Q: A loop leucine, ringed by antibody side chains, marks this site on a DUF7716 domain-containing protein from Bacillota.

The target is: MGKLIELREVLLNATDFNWEDSLFLSSSEKWSLSSQCFLFNLDDLEDDEDLPKFAIDSDFIYVLSMADVQDIVDNAQQQLLKCSELELFQAFHYYIKNDAFISFT

The starting antibody Fv is: VH: EVQLVQSGAEVKKPGASVKVSCKASGYISTSYVYHWVRQAPGQGLEWIGGIIIGLGKAVYRRKFQGRVTMTADTSTSTVYMELSSLRSEDTAVYYCARVESLSPDEVWGQGTLVTVSS VL: DVQVTQSPSSLSASVGDRVTITCRSSQSSDDEYNLVIISWYLHKPGKAPQLLIYETSSRYSGVPDRFSGSGSGTDFTLTISSLQPEDFATYYCMQHLGSLYTFGQGTKVEIK

Predicted structure:
């Protein structure tokens, strides 16, 4: 079973996590900064597996690679003098919805 | 602990320029952002602008655009704010503040009095 | 530029009183891409400003529990639940919207 952490911890500390891991969130809830998520390296799957067993058993879905999350946070840092967790979540949600980086003008 | 030490008080004539320094006692990181804030006598706090160290990118409040330049020298852990075409209204205490981009941590300098008088 | 207005401009209170200071942003919160972020600062003569509350309601490290922030949209509040002698100061809200930062005009709190 993967260790669960809050999405805010992933966004605020993105560079502390391995860029090769994949981020999973529950499909059974509307996502927020308090959402539980887990990280898993998909290279650790067996050849006949598509998803880690915990994700299947707990209705977690793949959302983004940590490389993408790190790029989202880096992009926000290039635009803002200070990145609040709310702005980081906004950037994360925008990217998932639009497949593009948010603009903070 | 980290301290920001600003340059000393300055007296200037109208039309001159002033360059205030803000030196960190520790390492200057590309993740740091420095803000400049002033307070004129009897007035409130006023944001002037800020600089993102890693990008060398500055953002200025519109009323200062064209008169202010913010720069950093990472080799000396010092940031600068230069204000040109000084007017009597620019008489104020000028503060630098260092913030971390992703955490709430912030540190303030002691302030620098700039006096503009004929 | 987006403005932020504090109320009241000044007040007098006794030790132990509950004090409430409000901050209103001219930016509408209806626009999902214009997220107003509010911080609260304490400023005493001859000292640098001190951060009290960031991101509306989060207390900065070392700030006593008697300080709390709340609000949403365009209306934000700093509350001091039981005023102490060391709390007399001028209080500022600071708004940021993207890269633009704006202080309110300040609220001077005087202890009787």
């Amino acid at each position: 079973m993967g260790k669960l952490i809050e999405l805010r911890e992933v966004l605020l500390n993105a560079t502390d996590f391995n860029w090769e891991d994949s981020l999973f969130l529950s499909s059974s809830e509307k996502w927020s900064l308090s959402s539980q998520c887990f990280l898993f390296n998909l290279d650790d799957l067996e050849d006949d597996e598509d998803l880690p067993k915990f994700a299947i058993d707990s209705d977690f879905i793949y959302v983004l690679s940590m490389a993408d999350v790190q790029d989202i946070v880096d992009n926000a840092q290039q635009q803002l003098l200070k990145c609040s967790e709310l702005e980081l979540f906004q950037a994360f949600h925008y990217y998932i919805k639009n497949d593009a980086f948010i603009s903070f003008t | 602990e980290v301290q920001l030490v600003q340059s000393g008080a300055e007296v200037k004539k109208p039309g001159a320029s002033v360059k205030v320094s803000c030196k960190a006692s520790g390492y200057i990181s590309t993740s740091y952002v420095y803000h400049w804030v002033r307070q004129a006598p009897g007035q409130g706090l006023e944001w002037i602008g800020g600089i993102i160290i890693g990008l060398g990118k500055a953002v200025y409040r519109r009323k200062f655009q064209g008169r202010v330049t913010m720069t950093a020298d990472t080799s000396t852990s010092t940031v600068y704010m230069e204000l040109s075409s000084l007017r009597s209204e620019d008489t104020a205490v000028y503060y630098c503040a260092r913030v971390e981009s992703l955490s709430p941590d912030e540190v303030w300098g002691q302030g620098t009095l700039v006096t503009v008088s004929s | 530029d987006v403005q932020v207005t504090q109320s009241p401009s000044s007040l007098s209170a006794s030790v132990g009183d509950r004090v409430t200071i409000t901050c209103r942003s001219s930016q509408s919160s209806d626009d999902e891409y214009n997220l107003v972020i509010i911080s609260w600062y304490l400023h005493k003569p001859g000292k640098a400003p001190q951060l009290l509350i960031y991101e509306t309601s989060s207390r900065y490290s070392g700030v006593p529990d008697r300080f709390s922030g709340s609000g949403s949209g365009t209306d934000f509040t700093l509350t001091i639940s039981s005023l102490q002698p060391e709390d007399f100061a001028t209080y500022y809200c600071m708004q940021h919207l993207g890269s633009l930062y704006t202080f309110g005009q300040g609220t001077k709190v005087e202890i009787k």

How should I read the comparisons?

A: Every structure and binding effect here is inferred by computation, not observed. Numbering is sequential along each chain. Antibody residues are labelled heavy or light; the rest are the target's.

Q: If we make heavy E100→D in CDR-H3, do we lose affinity?

A: Yes, predicted affinity falls sharply. The glutamate hydrogen-bonds to K82 through its backbone, while the candidate has no reliable pose. Aspartate has the same backbone and charge, so that contact doesn't explain the loss.

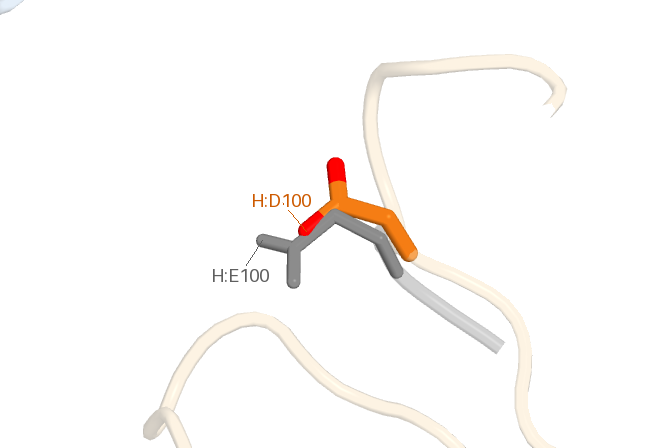
Heavy E100→D, old side chain gray and new orange, with no target residue (blue elsewhere) near enough to draw. Here and below, any dashes link polar atoms that lie close in one sampled model; the text follows the consensus of the predictions, so the two can differ.

Q: Rank heavy L102→S, also in CDR-H3, against the current lead: which binds more strongly?

A: The lead, still the starting design, is predicted to be far stronger. The leucine nestles against V73, Q77, C83 and L88. Serine yields no dependable complex, probably being too small and polar for this largely hydrophobic patch.

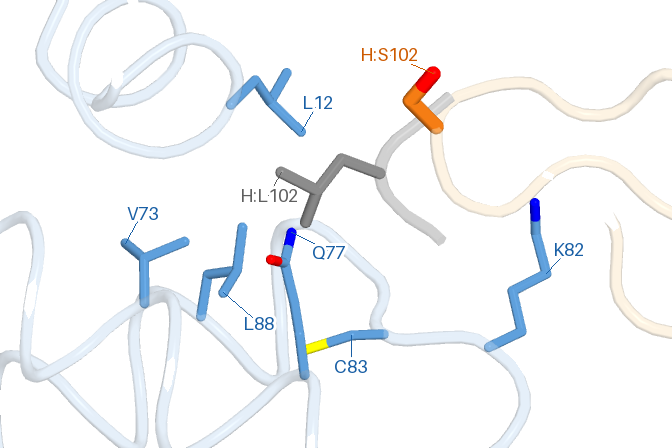
Heavy L102→S beside target V73, Q77, C83 and L88.

Q: Do heavy G50→I, heavy L102→N and light S99→T together weaken binding?

A: Yes, greatly, in the prediction. In the lead, the CDR-H2 glycine grazes L81, the leucine fills its patch, and the CDR-L3 serine hydrogen-bonds to Q79's backbone. The candidate cannot be placed reliably; crowding or lost hydrophobic contact could be responsible.

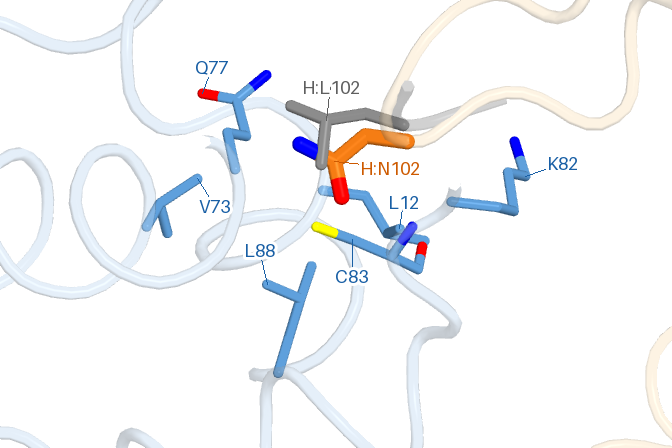
Heavy L102→N, overlaid on the earlier pose, near target V73, Q77 and C83.

Q: Does light I37→N in CDR-L1 cost affinity?

A: Yes, a large drop is predicted. Isoleucine rests on S84 and L86, whereas asparagine leaves the pose uncertain. A short amide may cover that surface poorly.

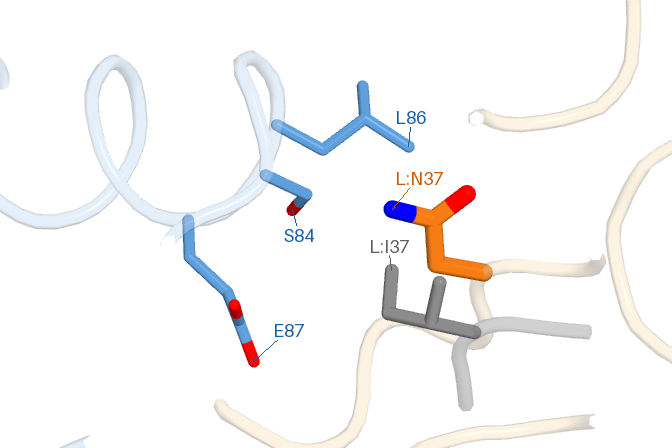
Light I37→N beside target S84, L86 and E87.

Q: How does a candidate with heavy V33→F, heavy E100→Q and heavy L102→D rank?

A: The current lead is expected to bind far more strongly. The original residues meet L81 from CDR-H1, and K82 and the V73 patch from CDR-H3. No convincing pose emerges afterwards. Burying aspartate could be costly, but the replacements aren't separated.

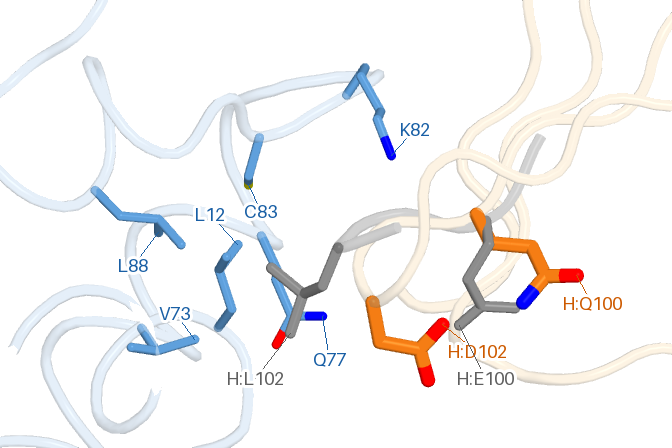
Heavy L102→D and heavy E100→Q, overlaid on the earlier pose, near target V73, K82 and C83.

Q: Does heavy I52→F in CDR-H2 weaken binding?

A: Yes, modelled binding is much weaker. Isoleucine lies against L81, and the candidate's placement is unresolved. A rigid ring may be too bulky here.

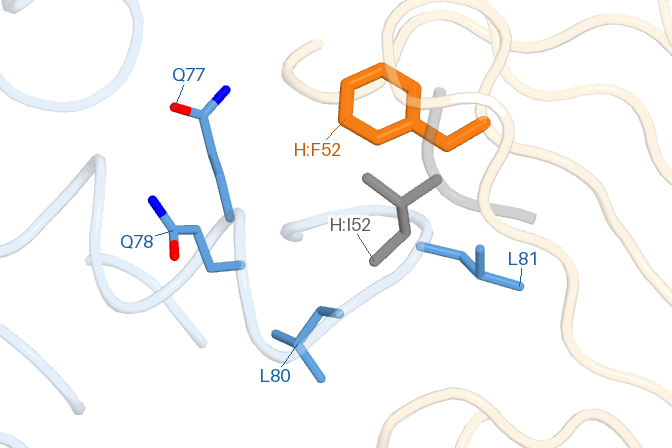
Heavy I52→F near target Q78, L80 and L81.

Q: If we make heavy S101→Q in CDR-H3, do we lose affinity?

A: No, predicted affinity rises greatly, and this becomes the current lead. Serine hydrogen-bonds to Q77 and pairs backbone to backbone with C83. Glutamine keeps that pairing, lies along Q77 and bonds to the backbones of Q77 and L80, presumably thanks to its longer reach. Heavy K57 also gains a bond to Q78's backbone.

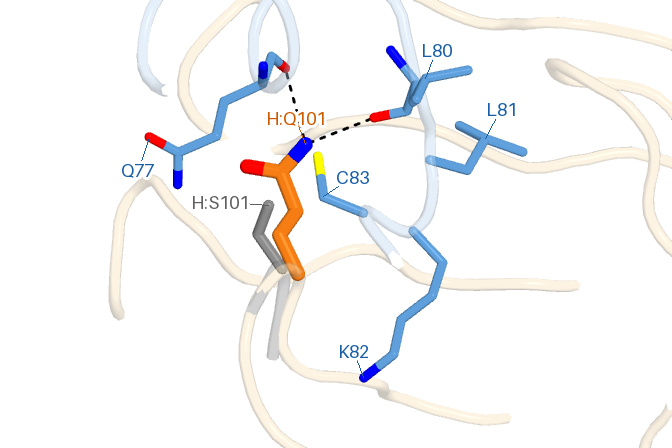
Heavy S101→Q with target Q77, L80 and C83.

Q: Which binds more strongly, the current lead or a candidate adding heavy H35→V, light I37→R and light G98→K?

A: The lead, by prediction. Arginine trades isoleucine's contact, now with E87, for an E85 salt bridge and contact with L86. In CDR-L3, lysine's backbone bonds to E87, which glycine only brushes. But the CDR-H1 valine loses histidine's contact with L81, and hydrogen bonds from light H96 to E87 and light S99 to Q79 disappear. These losses seem to outweigh the gains.

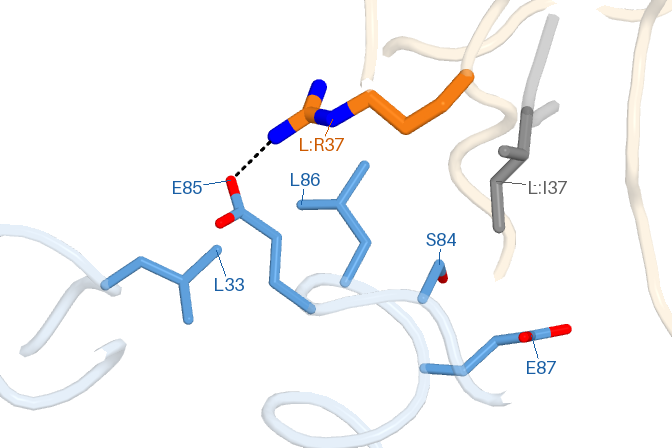
Light I37→R near target E85, L86 and E87.

Q: Does heavy L55→V in CDR-H2 weaken binding?

A: No, computed binding looks unaffected, and the lead stays. Either side chain leans on Q78, suggesting the smaller suffices. Heavy I52 gains contact with Q79 and L80, and heavy V99 with K82, while heavy K57 loses its Q78 bond.

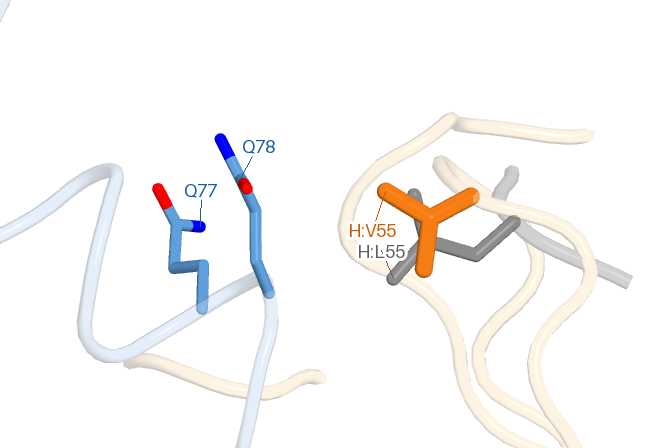
Heavy L55→V beside target Q77 and Q78.

Q: With light S99→N in CDR-L3, do we lose affinity?

A: No, a gain is predicted, and the replacement is carried forward. Asparagine keeps serine's hydrogen bond to Q79's backbone, adds one to L81's, and settles against L80 and L81. Its amide seems well suited to the loop's exposed backbone. Heavy W47 and heavy V59 also pick up contact with L81.

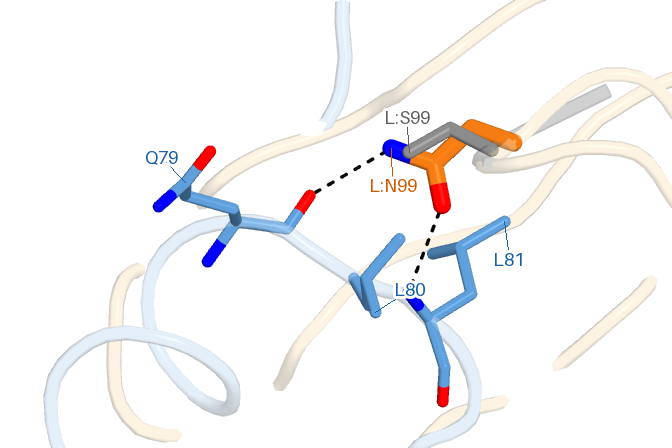
Light S99→N with target Q79, L80 and L81.

Q: Rank heavy G50→K, heavy L55→V and heavy S103→F, together, against the current lead.

A: The lead is modelled as far stronger. There, glycine skims L81, leucine meets Q78, and the CDR-H3 serine's backbone bonds to K82. The candidate has no trustworthy pose. Since valine alone looks harmless on the previous lead, suspicion falls on the bulky lysine, the phenylalanine, or both.

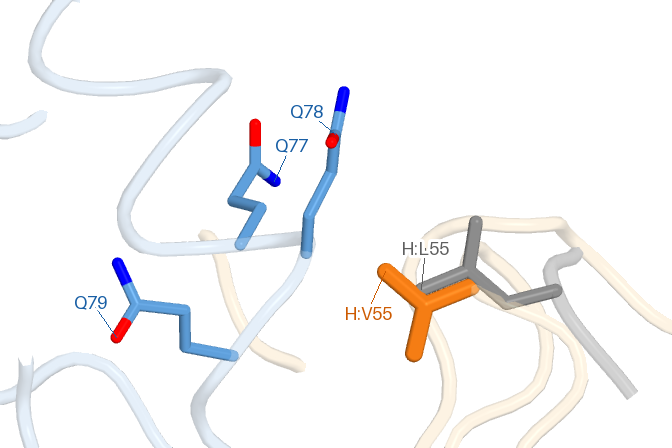
Heavy L55→V, overlaid on the earlier pose, near target Q77, Q78 and Q79.

Q: Does heavy L55→V alone weaken binding, now that light N99 is present?

A: No, predicted binding is about the same, so the lead is unchanged. Valine preserves the Q78 contact. Heavy I52 reaches L80, perhaps offsetting the loss of heavy K57's bond to Q78 and heavy V59's contact with L81.

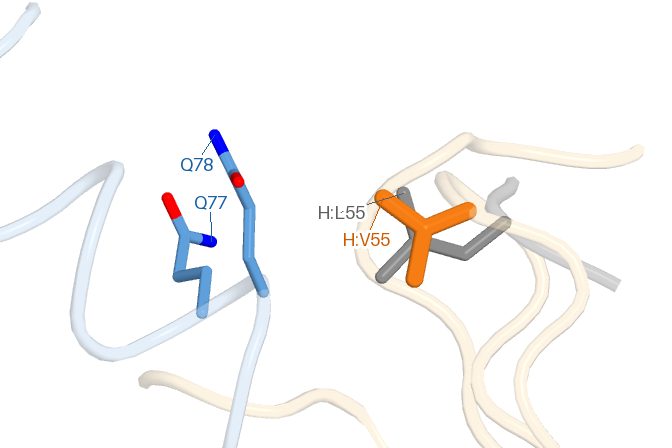
Heavy L55→V next to target Q77 and Q78.

Q: If we make light E55→N, light H96→E and light N99→V, do we lose affinity?

A: Yes, computed affinity falls steeply. In CDR-L2, asparagine removes a like charge near E85 but loosens contact with S84. In CDR-L3, histidine touches K82 and bonds to E87, whereas glutamate sets a negative charge beside E87. Valine retains L80 contact but cannot make asparagine's bonds to Q79 and L81. Light L35 also leaves E87, though light Y101 gains a bond to K82's backbone. Repulsion and lost bonds plausibly both contribute.

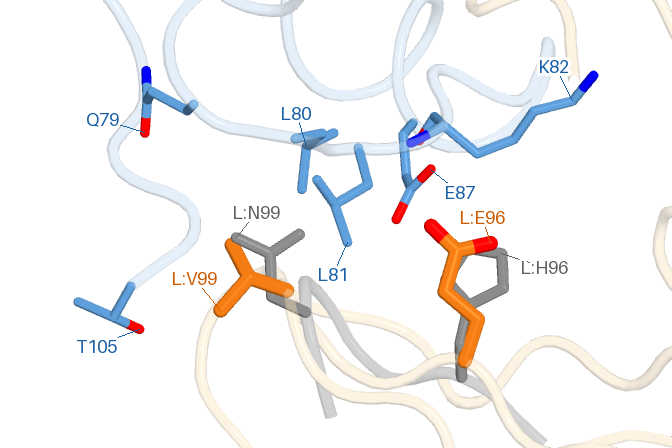
Light N99→V and light H96→E near target Q79, L80, L81 and E87.

Q: Which is stronger, the current lead or a candidate with heavy L55→V, heavy E100→H and light Y101→F?

A: The candidate appears stronger in the prediction and takes the lead. Each position keeps its contact: valine with Q78, histidine's backbone with K82, and the CDR-L3 ring with L81. Heavy S31 gains a hydrogen bond to Q77, heavy I52 meets L80 and heavy V99 meets K82, while heavy K57 releases Q78 and heavy V59 releases L81. Valine alone looks neutral, which points toward the other replacements without singling out either.

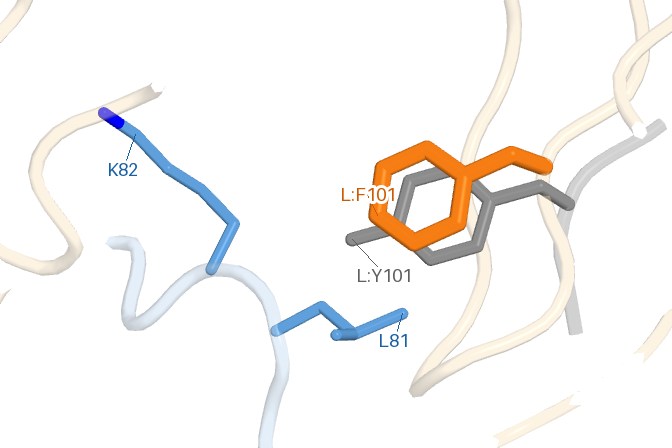
Light Y101→F beside target L81 and K82.

Q: Do heavy S31→K, heavy K57→E and heavy L102→S weaken binding?

A: Yes, severely, as modelled. The CDR-H1 lysine loses serine's bond to Q77, and the CDR-H2 glutamate gives up faint contact with Q78 and Q79. Where leucine presses on V73, Q77 and C83, serine merely brushes C83 and nearby residues. Heavy Q101 also loses a bond to Q77, and a new salt bridge from light E32 to K97 apparently cannot compensate.

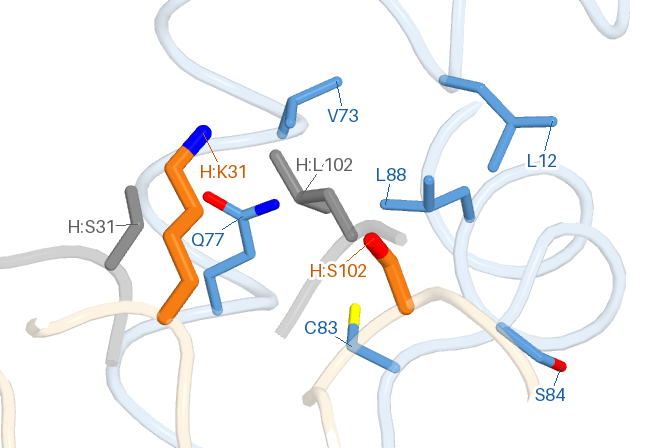
Heavy L102→S and heavy S31→K near target V73, Q77 and C83.

Q: Which design comes out best overall?

A: The one carrying heavy L55→V, heavy E100→H, heavy S101→Q, light S99→N and light Y101→F. It is predicted to bind far better than the start, with a confidently modelled interface.

Its sequence is: VH: EVQLVQSGAEVKKPGASVKVSCKASGYISTSYVYHWVRQAPGQGLEWIGGIIIGVGKAVYRRKFQGRVTMTADTSTSTVYMELSSLRSEDTAVYYCARVHQLSPDEVWGQGTLVTVSS VL: DVQVTQSPSSLSASVGDRVTITCRSSQSSDDEYNLVIISWYLHKPGKAPQLLIYETSSRYSGVPDRFSGSGSGTDFTLTISSLQPEDFATYYCMQHLGNLFTFGQGTKVEIK

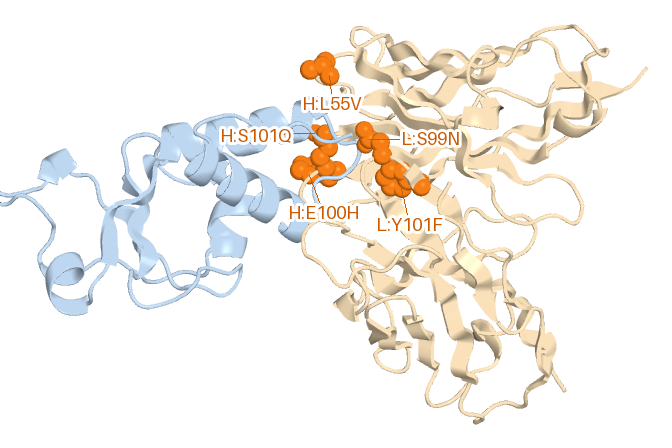
The final complex, target pale blue and antibody pale orange, with side chains that differ from the start as orange spheres.

Q: What does this target want from a binder?

A: The predictions favor a snug, mostly nonpolar enclosure for L81, built from heavy V33, heavy H35, heavy W47, heavy I52 and light F101. They favor amides at heavy 101 and light 99 that reach the target backbone from Q77 to L81, leucine at heavy 102 against V73 and C83, and isoleucine at light 37 beside S84. Heavy 100 and heavy 103 hold K82 through their backbones, while heavy 55 accepts leucine or valine.

They disfavor small polar side chains at heavy 102 or light 37, phenylalanine at heavy 52 and aspartate at heavy 100. Less certainly, since the evidence comes from combined replacements, they argue against bulk at heavy 50 and negative charge facing E87.